# A nanobody against a helical face of a Streptomyces primase/polymerase protein

The site posed a problem of mixed chemistry. Its helices presented aromatic and aliphatic side chains right beside acidic and basic ones, so a binder had to cover a greasy surface without stranding the neighboring charges away from water. The target was a DNA primase/polymerase bifunctional N-terminal domain-containing protein from Streptomyces, possibly just one domain of it, and the binder was a 112-residue nanobody. All structures and changes in binding described here were predicted, and none was measured.

Target sequence: MSTADVRQLTAWLAGPMPEAGQVLREWGRDPEATPVIALGARFEAVRIADAVVHAAVSSTAHATLAWFLAEYLQGAVIRDSGAYYALAPTRTARDWQAPASRCLGRGTGLAVPHPSRRQGPGAHWVVAPERVGDVCDPVRVADLARVGQERLLARPAPRRWPVSHAPAVLDGGAAT

Starting nanobody: EVQLVESGGGLVQAGGSLRLSCVASGISIKYLKMAWYRQPPGNERDWVATIGARGTEYADSVKGRFTVSRDNAKNTLYLQMNSLEPEDTATYYCWDTFFKIWGQGTLVTVSS

Backbone model:
Amino acid sequence: MSTADVRQLTAWLAGPMPEAGQVLREWGRDPEATPVIALGARFEAVRIADAVVHAAVSSTAHATLAWFLAEYLQGAVIRDSGAYYALAPTRTARDWQAPASRCLGRGTGLAVPHPSRRQGPGAHWVVAPERVGDVCDPVRVADLARVGQERLLARPAPRRWPVSHAPAVLDGGAAT
Amino acid sequence: EVQLVESGGGLVQAGGSLRLSCVASGISIKYLKMAWYRQPPGNERDWVATIGARGTEYADSVKGRFTVSRDNAKNTLYLQMNSLEPEDTATYYCWDTFFKIWGQGTLVTVSS
């Protein structure tokens, strides 16, 4: 990612001036800083507890989560303090109805790591933005939360599938 | 509740047609990569067709006879089966690649 690309991403994440100036200086001085950014101007965020996300993905492995969330949500995702924060378009909070999740909009803030911070401890990107406006589709985020909640609450019996009938070979036609 | 429910199976004469439906609840099929599989009596489950954002794919044995499609407003996946042959006799299942959810299946019997 070029220096110009990083500047565009950090400017987008930092929000509008003049408040963005302090955020950009904090990251410039310490790339480990996680300034709190006011939500609602450039993006909002959907908070989902980590147990819900892990149940939906059926994994706690970082590499699996990063791949799944990138492929399914199609937007940037932060992990911090026992939760995932999927970036969302502005005005998502207005109509947010999904269970086991909360959309943070105008009047709230979010600790946002520098785009280069891809691992903990502390706030980091599980799916880092690659371009300005890399927000998740709210319907996809809502469905992820719903699947996760159902799996945590009901613990459904594994769908019965004899081992001889469900090998990876039979799933090969759906591979991308 | 998140689930996939197939319907539309039944008994049909060779050369005939059926349309199978798979209704999803609790998730939006628009954003999924979904597939149809079938399990002939006493045999392994075979891949039939896939539909995703990039288009559709078909097993060689059904190309030109079967068409997969979806209606996002009804949250329903379809399999149109034409020119049916006795070898198409099977229980048909819909499948979601991301969350790995199977439907319960719908039986298709093609008599000669």
């Amino acid at each position: 990612m070029s220096t110009a690309d990083v500047r565009q991403l950090t400017a987008w994440l930092a929000g509008p001036m003049p408040e963005a100036g302090q955020v950009l200086r904090e990251w410039g001085r310490d790339p480990e800083a996680t300034p709190v950014i006011a939500l609602g101007a450039r993006f909002e965020a959907v908070r989902i507890a980590d147990a819900v996300v892990h149940a939906a993905v059926s994994s706690t492995a970082h590499a699996t989560l990063a791949w799944f969330l990138a492929e399914y949500l199609q937007g940037a995702v932060i992990r911090d303090s026992g939760a995932y924060y999927a970036l969302a378009p502005t005005r998502t909070a207005r109509d947010w109805q999904a269970p086991a999740s909360r959309c943070l909009g105008r009047g709230t803030g979010l600790a946002v790591p520098h785009p280069s911070r891809r691992q903990g401890p502390g706030a980091h990107w599980v799916v880092a933005p690659e371009r300005v406006g890399d927000v998740c589709d709210p319907v996809r985020v809502a469905d992820l939360a719903r699947v996760g909640q159902e799996r945590l609450l009901a613990r459904p019996a594994p769908r019965r599938w004899p081992v001889s009938h469900a090998p990876a070979v039979l799933d090969g036609g759906a591979a991308t | 509740e998140v689930q996939l429910v197939e319907s539309g199976g039944g008994l049909v004469q060779a050369g005939g047609s059926l349309r199978l439906s798979c209704v999803a609840s609790g998730i939006s099929i628009k954003y999924l990569k979904m597939a149809w599989y079938r399990q002939p009596p006493g045999n392994e489950r075979d891949w039939v067709a896939t539909i995703g954002a990039r288009g559709t794919e078909y097993a060689d044995s059904v190309k030109g006879r079967f068409t997969v499609s979806r209606d996002n407003a009804k949250n329903t996946l379809y399999l149109q089966m034409n020119s049916l042959e006795p070898e198409d006799t099977a229980t048909y299942y819909c499948w979601d690649t991301f969350f790995k959810i199977w439907g319960q299946g719908t039986l298709v019997t093609v008599s000669s």

Residues are numbered sequentially along each chain, with no antibody numbering scheme. The target's nonpolar patch included A56, F68, Y72, L144 and V147, with E71, D137, R140, D143, R146, E150 and R151 supplying charges. In the starting model, the nanobody reached this site through its N-terminus and two binding loops, CDR1 and CDR3, while its framework touched the target's C-terminal stretch.

Each mutant was compared with the reference, the best design up to that point. Swaps always refer to nanobody residues.

## 1. K33Y

K33Y, in CDR1, left predicted affinity about the same. The lysine had no stable contact with the target, whereas the tyrosine formed a hydrogen bond to target E71 in a shifted pose. A new hydrogen bond need not be a net gain, since both partners must give up water to make it. The starting design remained the reference.

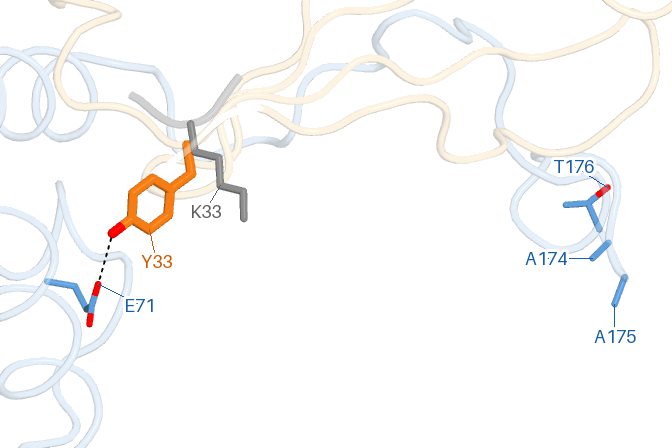
K33Y near target E71, A174, A175 and T176, with the old side chain in gray, the new one in orange and target residues in blue. Throughout, dashed lines are the polar contacts of just the one model drawn; the text goes by what most predictions agree on, which may be fewer bonds.

## 2. T50D

Computed binding was essentially unchanged by T50D, in CDR2. The pose moved, but neither threonine nor aspartate held a lasting contact with the target. The added charge apparently had nothing to pair with or repel, and the swap was not kept.

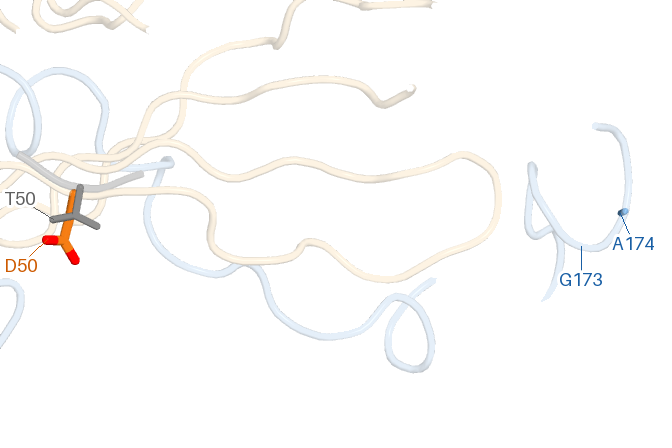
T50D with target G173 and A174.

## 3. E57F

With E57F, also in CDR2, the modelled interaction stayed about as strong as before. The glutamate had made no regular contact, and the phenylalanine only grazed target L170. As the pose shifted, nanobody K33 and W47 settled against target D171 and L170, respectively. These additions along the target's tail brought no clear benefit, so the reference stood.

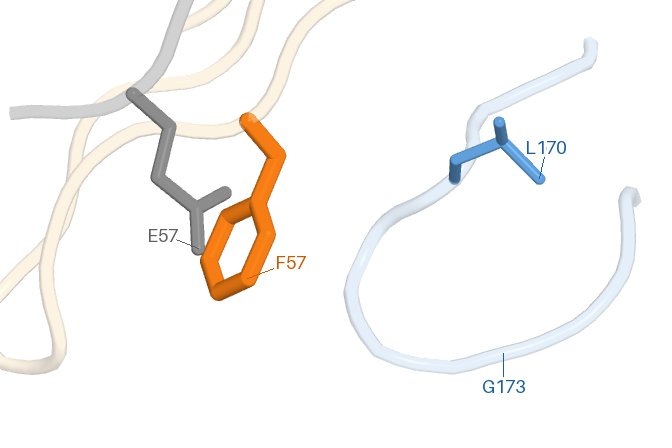
E57F with target L170 and G173.

## 4. I27N

Predicted affinity decreased with I27N, in CDR1. Asparagine lay against target D143, as isoleucine had, but the pose changed. Nanobody L32 gained contact with target Y72, while nanobody S28 lost a hydrogen bond to D143. The hydrophobic isoleucine may have helped hold the loop in position for its neighbor to bond. The swap was dropped.

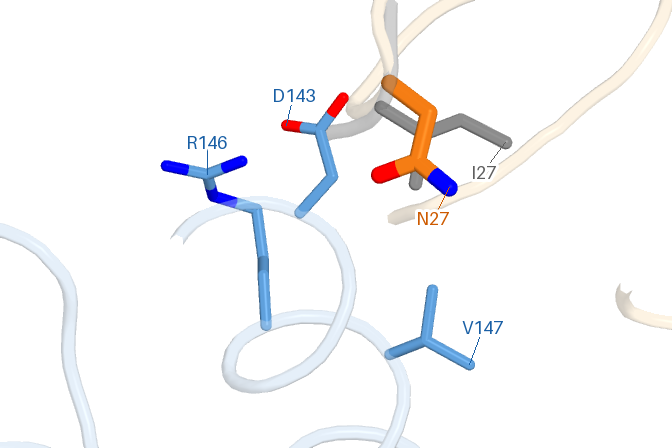
I27N with target D143, R146 and V147.

## 5. F99L

F99L, in CDR3, was strongly disfavored by the calculation. The phenylalanine had nestled among target A56, F68, Y72, L144 and V147, with its backbone hydrogen-bonded to target R151. The leucine mutant could not be docked with confidence, so its contacts could not be read. Leucine is hydrophobic too, which suggested that this pocket also needed the size or flat shape of a ring. F99 stayed.

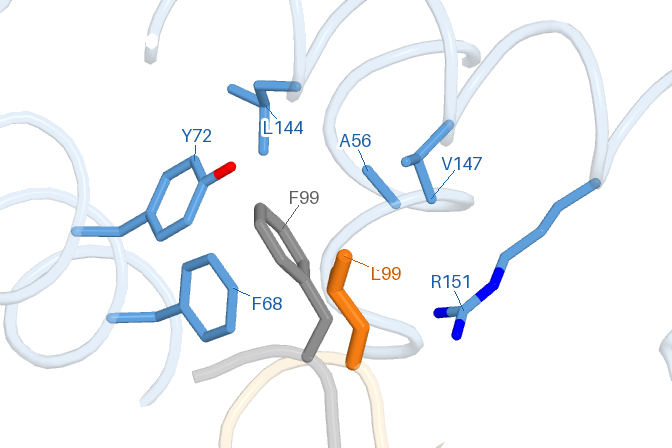
F99L with target A56, F68, Y72, L144, V147 and R151.

## 6. F99R

Computed binding fell sharply with F99R. Once again, the phenylalanine's well-defined packing gave way to a model with no reliable placement. Arginine would bring a charge into a largely nonpolar pocket, near the target's own R151, which was a plausible further cost on top of losing the ring. The reference was unchanged.

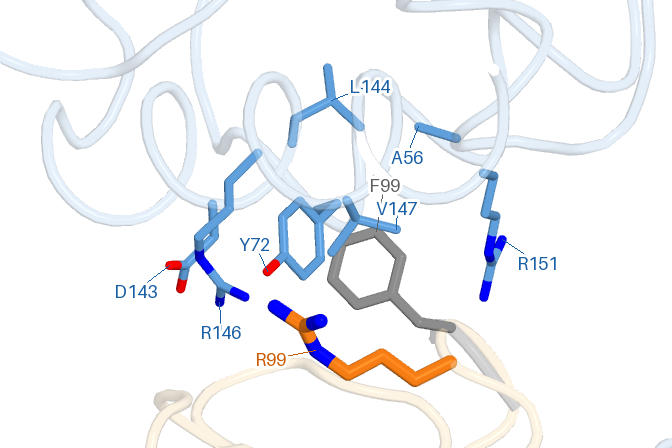
F99R with target A56, Y72, D143, L144, R146, V147 and R151.

## 7. T97K

The T97K mutant, altered in CDR3, was expected to be a stronger binder. Neither threonine nor lysine touched the target consistently, so direct contacts did not explain the gain. The pose did shift, and an indirect effect on the adjacent nanobody residues F98 and F99 was one possibility. This mutant became the reference.

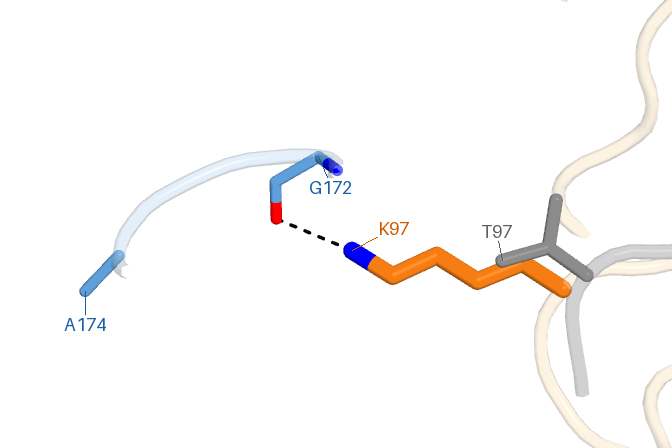
T97K with target G172 and A174.

## 8. I27R

I27R made the modelled interaction much weaker. Arginine next to target D143 might have been expected to form a salt bridge, but it merely rested there, as isoleucine had. Meanwhile, nanobody V2 lost its contact with target V147. Together with I27N, this suggested that a polar side chain here disturbed neighboring contacts, even with a complementary charge. I27 was retained.

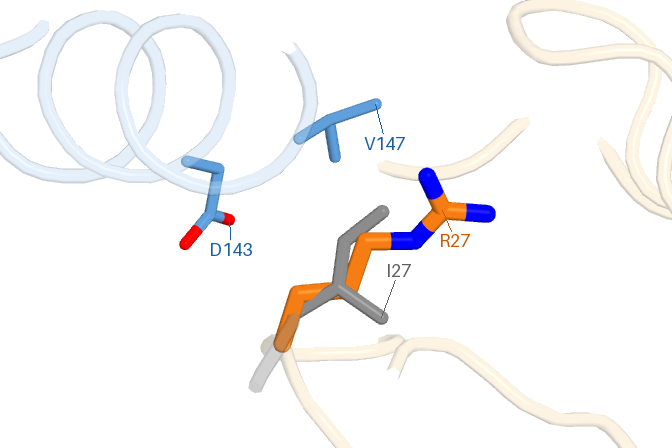
I27R with target D143 and V147.

## 9. F98G

Computed binding went down with F98G, in CDR3. The ring had lain against target F68, E71 and Y72, whereas glycine only brushed F68 in an altered pose. Losing that cover over two aromatic residues was the likely cost, and glycine may also have loosened the loop. The reference kept F98.

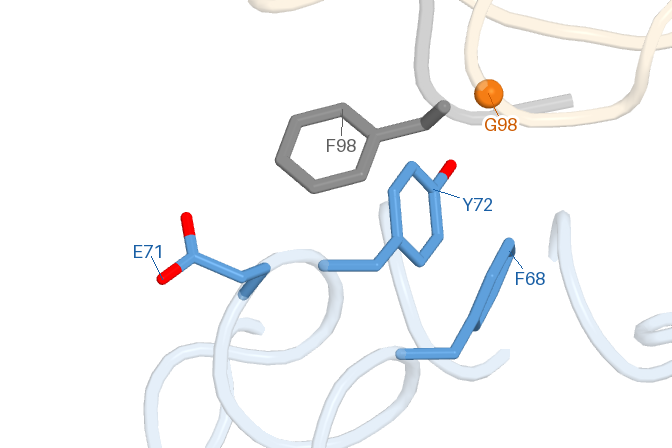
F98G with target F68, E71 and Y72.

## 10. G26Y

The calculation was indifferent to G26Y, in CDR1. Glycine's backbone hydrogen bond to target R146 was replaced by tyrosine packing against the same arginine. The pose shifted, and nanobody Y31 gained packing against target D137. One kind of contact seemed to compensate for another, and the swap was not carried forward.

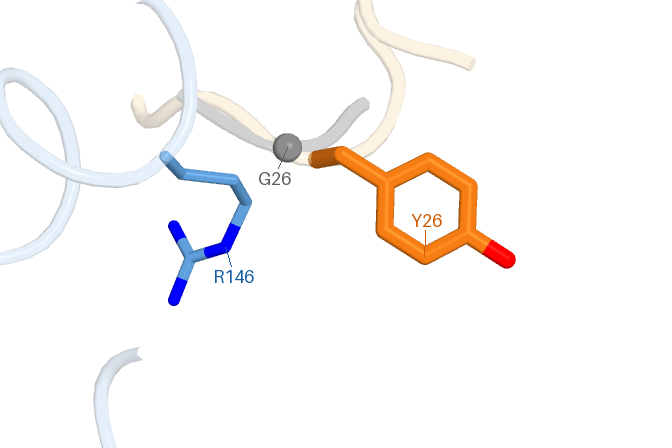
G26Y with target R146.

## 11. I29V+Y31F+W95F

Predicted affinity increased with I29V+Y31F+W95F. In CDR1, position 29 had no persistent target contact before or after. Y31 had hydrogen-bonded to target D137 and leaned on V139 and R140, while F31 lacked the hydroxyl and packed against all three. In CDR3, W95 had skimmed target L170, and F95 made no lasting contact.

The hydrogen bond to D137 was evidently dispensable in this combination, though no single swap could be credited with the gain. All three joined T97K in the new reference.

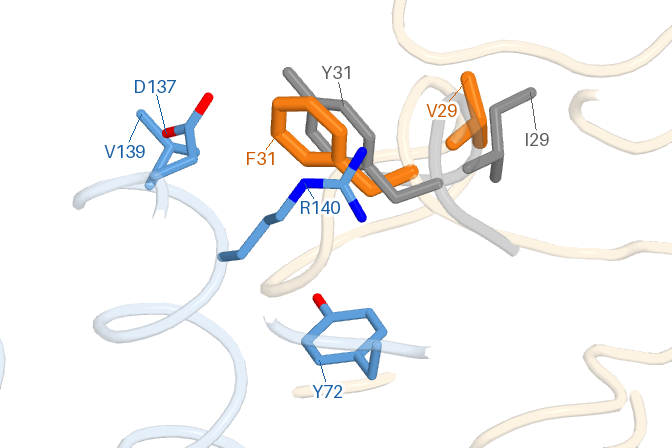
Y31F and I29V with target Y72, D137, V139 and R140.

## 12. F31L+F95W+K97G

F31L+F95W+K97G was disfavored by the calculation. Leucine gave up the ring's packing on target D137, V139 and R140, making a backbone hydrogen bond to R140 instead. The restored W95 lay against target L170, and position 97 still had no stable contact. In the shifted pose, nanobody K30 bonded to R140 through its backbone and nanobody L32 met target Y72, but S28 lost a hydrogen bond to target D143.

Poorer CDR1 packing and removal of the previously helpful K97 could both have contributed. None of the swaps was kept.

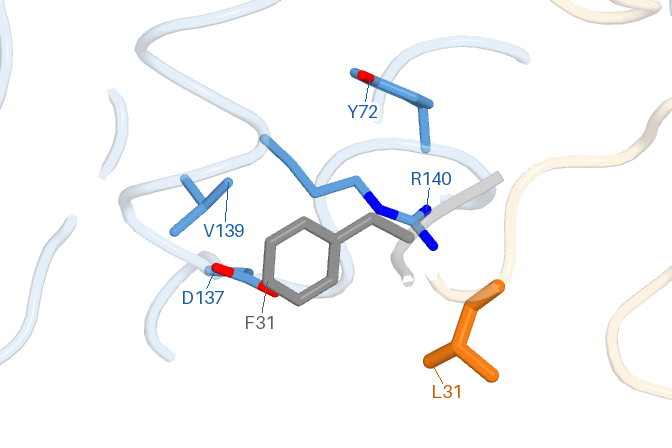
F31L with target Y72, D137, V139 and R140.

## 13. T50L

T50L made no appreciable difference to predicted affinity. The pose moved, yet leucine engaged the target no more than threonine had. With both a charged and a hydrophobic replacement tolerated, this CDR2 position appeared to lie outside the working interface. The reference kept its threonine.

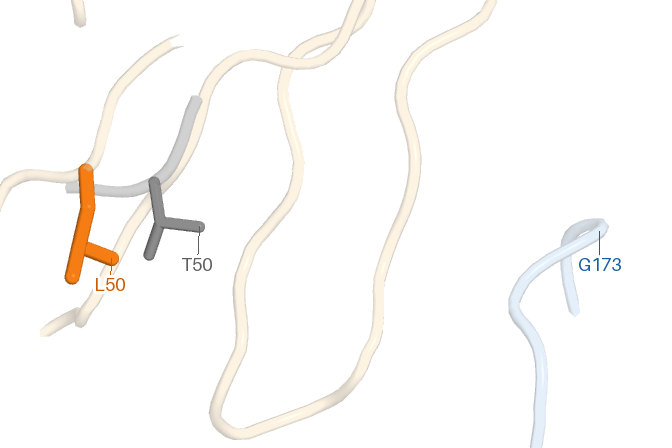
T50L with target G173.

## 14. G26L+I27A+F95N

The G26L+I27A+F95N mutant was expected to be a far weaker binder. L26 only glanced off target R146, without glycine's backbone hydrogen bond. A27 lost isoleucine's contact with target D143, and position 95 stayed out of regular contact.

The pose rearranged. Nanobody V2 lost its packing on target R146 and V147 and its backbone bond to target E150. New backbone bonds from nanobody E1 to E150 and K30 to D143, plus V29 packing on D143, apparently could not compensate. The blame could not be divided among the swaps, and all were discarded.

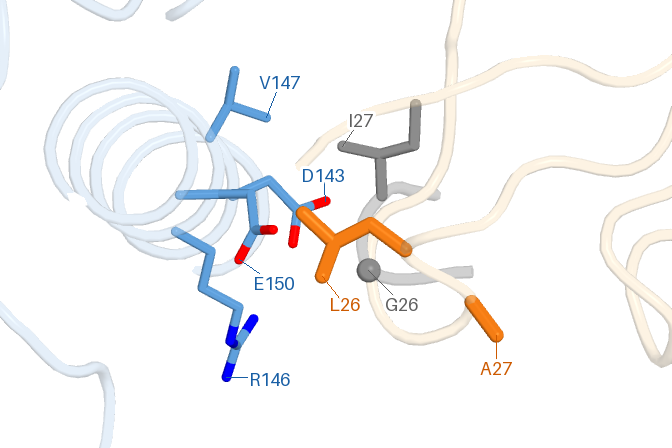
G26L and I27A with target D143, R146, V147 and E150.

## 15. F98Q

The modelled interaction weakened with F98Q. Glutamine still reached target F68 and Y72 in a shifted pose, but lost the contact with E71. A flexible, polar amide was probably a poor substitute for a broad ring against these aromatics. As with glycine, the comparison favored keeping F98.

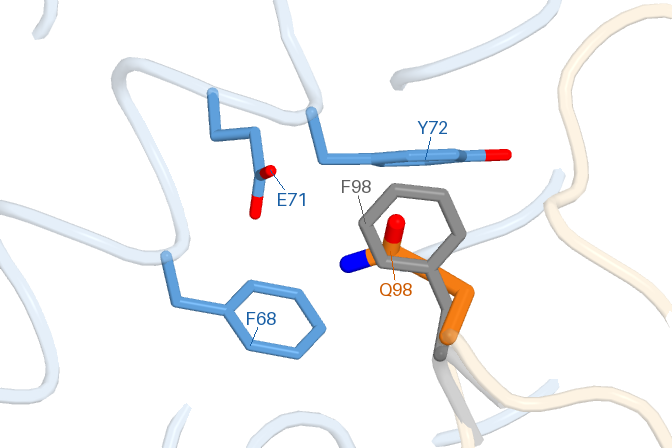
F98Q with target F68, E71 and Y72.

## 16. S28T

Computed binding went up with S28T, in CDR1. Like serine, threonine hydrogen-bonded to target D143 through both its backbone and its side chain, so the contacts alone did not account for the gain. Threonine's extra methyl group restricts its motion and may have steadied an existing bonding geometry. The swap entered the reference.

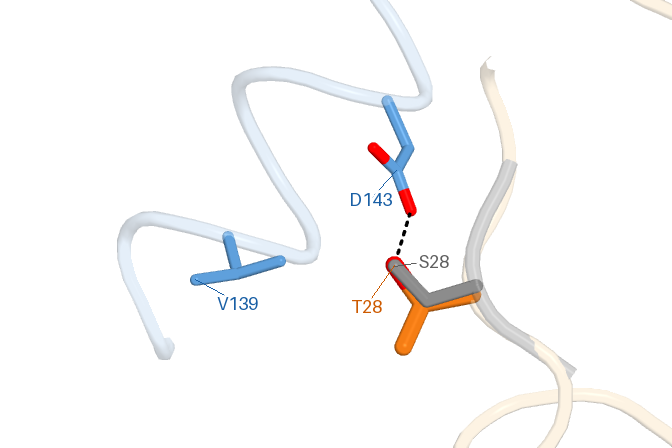
S28T with target V139 and D143.

## 17. G26R+F31Q+F99W

Predicted affinity dropped steeply with G26R+F31Q+F99W. R26 replaced the backbone bond to target R146 with packing that brought two positive charges together. Q31 traded packing on target V139 and R140 for a backbone bond to R140. W99 preserved phenylalanine's pocket contacts and added a hydrogen bond to target Y72.

As the pose shifted, nanobody I27 met target D143, T28 met V139, and K30 made a backbone bond to R140. However, nanobody V2 left target R146, T28 lost a hydrogen bond to D143, and F98 came away from F68. Charge repulsion, the missing ring at 31 and crowding by tryptophan were all plausible causes, but none was isolated. The reference stood.

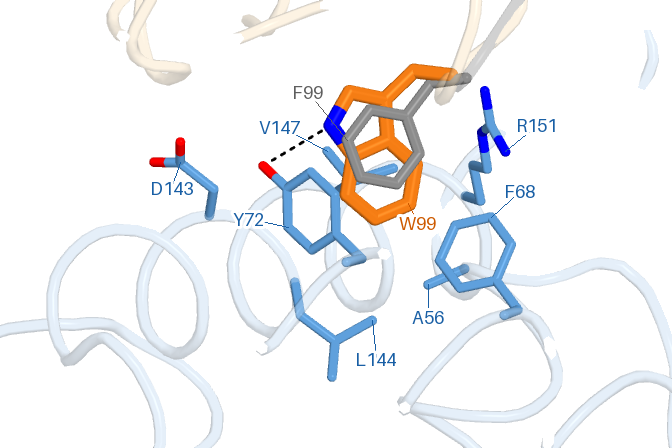
F99W with target A56, F68, Y72, D143, L144, V147 and R151, with the old binder laid onto the new pose.

## The resulting design

The best design was the reference from mutant 16, carrying S28T+I29V+Y31F+W95F+T97K. It was predicted to bind far more strongly than the starting nanobody, and its interface was modelled with confidence.

Final nanobody: EVQLVESGGGLVQAGGSLRLSCVASGITVKFLKMAWYRQPPGNERDWVATIGARGTEYADSVKGRFTVSRDNAKNTLYLQMNSLEPEDTATYYCFDKFFKIWGQGTLVTVSS

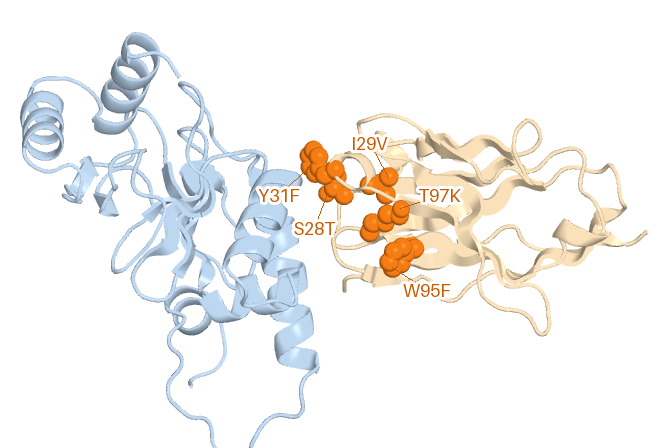
The whole final complex, with the target in pale blue, the nanobody in pale orange and side chains that differ from the start as orange spheres.

## What this target wants from a binder

The predictions favored two adjacent phenylalanines in CDR3. Nanobody F99 filled the pocket formed by target A56, F68, Y72, L144 and V147 and bonded to R151 through its backbone, while F98 covered target F68, E71 and Y72. Leucine or arginine at 99 was very costly, and glycine or glutamine at 98 was also disfavored. Tryptophan at 99 was never tested alone.

Around this core, the calculations favored a small hydroxyl side chain at 28, preferably threonine, bonding to target D143. The best design also had a ring at 31 against target V139 and R140, G26 bonding to target R146, and V2 against target R146, V147 and E150. Isoleucine at 27 and lysine at 97 were preferred despite having no steady target contact in the final model.

The predictions argued against polar replacements at 27 and, less certainly, a positive charge at 26 beside target R146. Swaps at 33, 50 and 57 offered no clear gain. Extra contacts did little for computed binding, and the favored designs preserved both the aromatic core and the hydrogen bonds to target D143.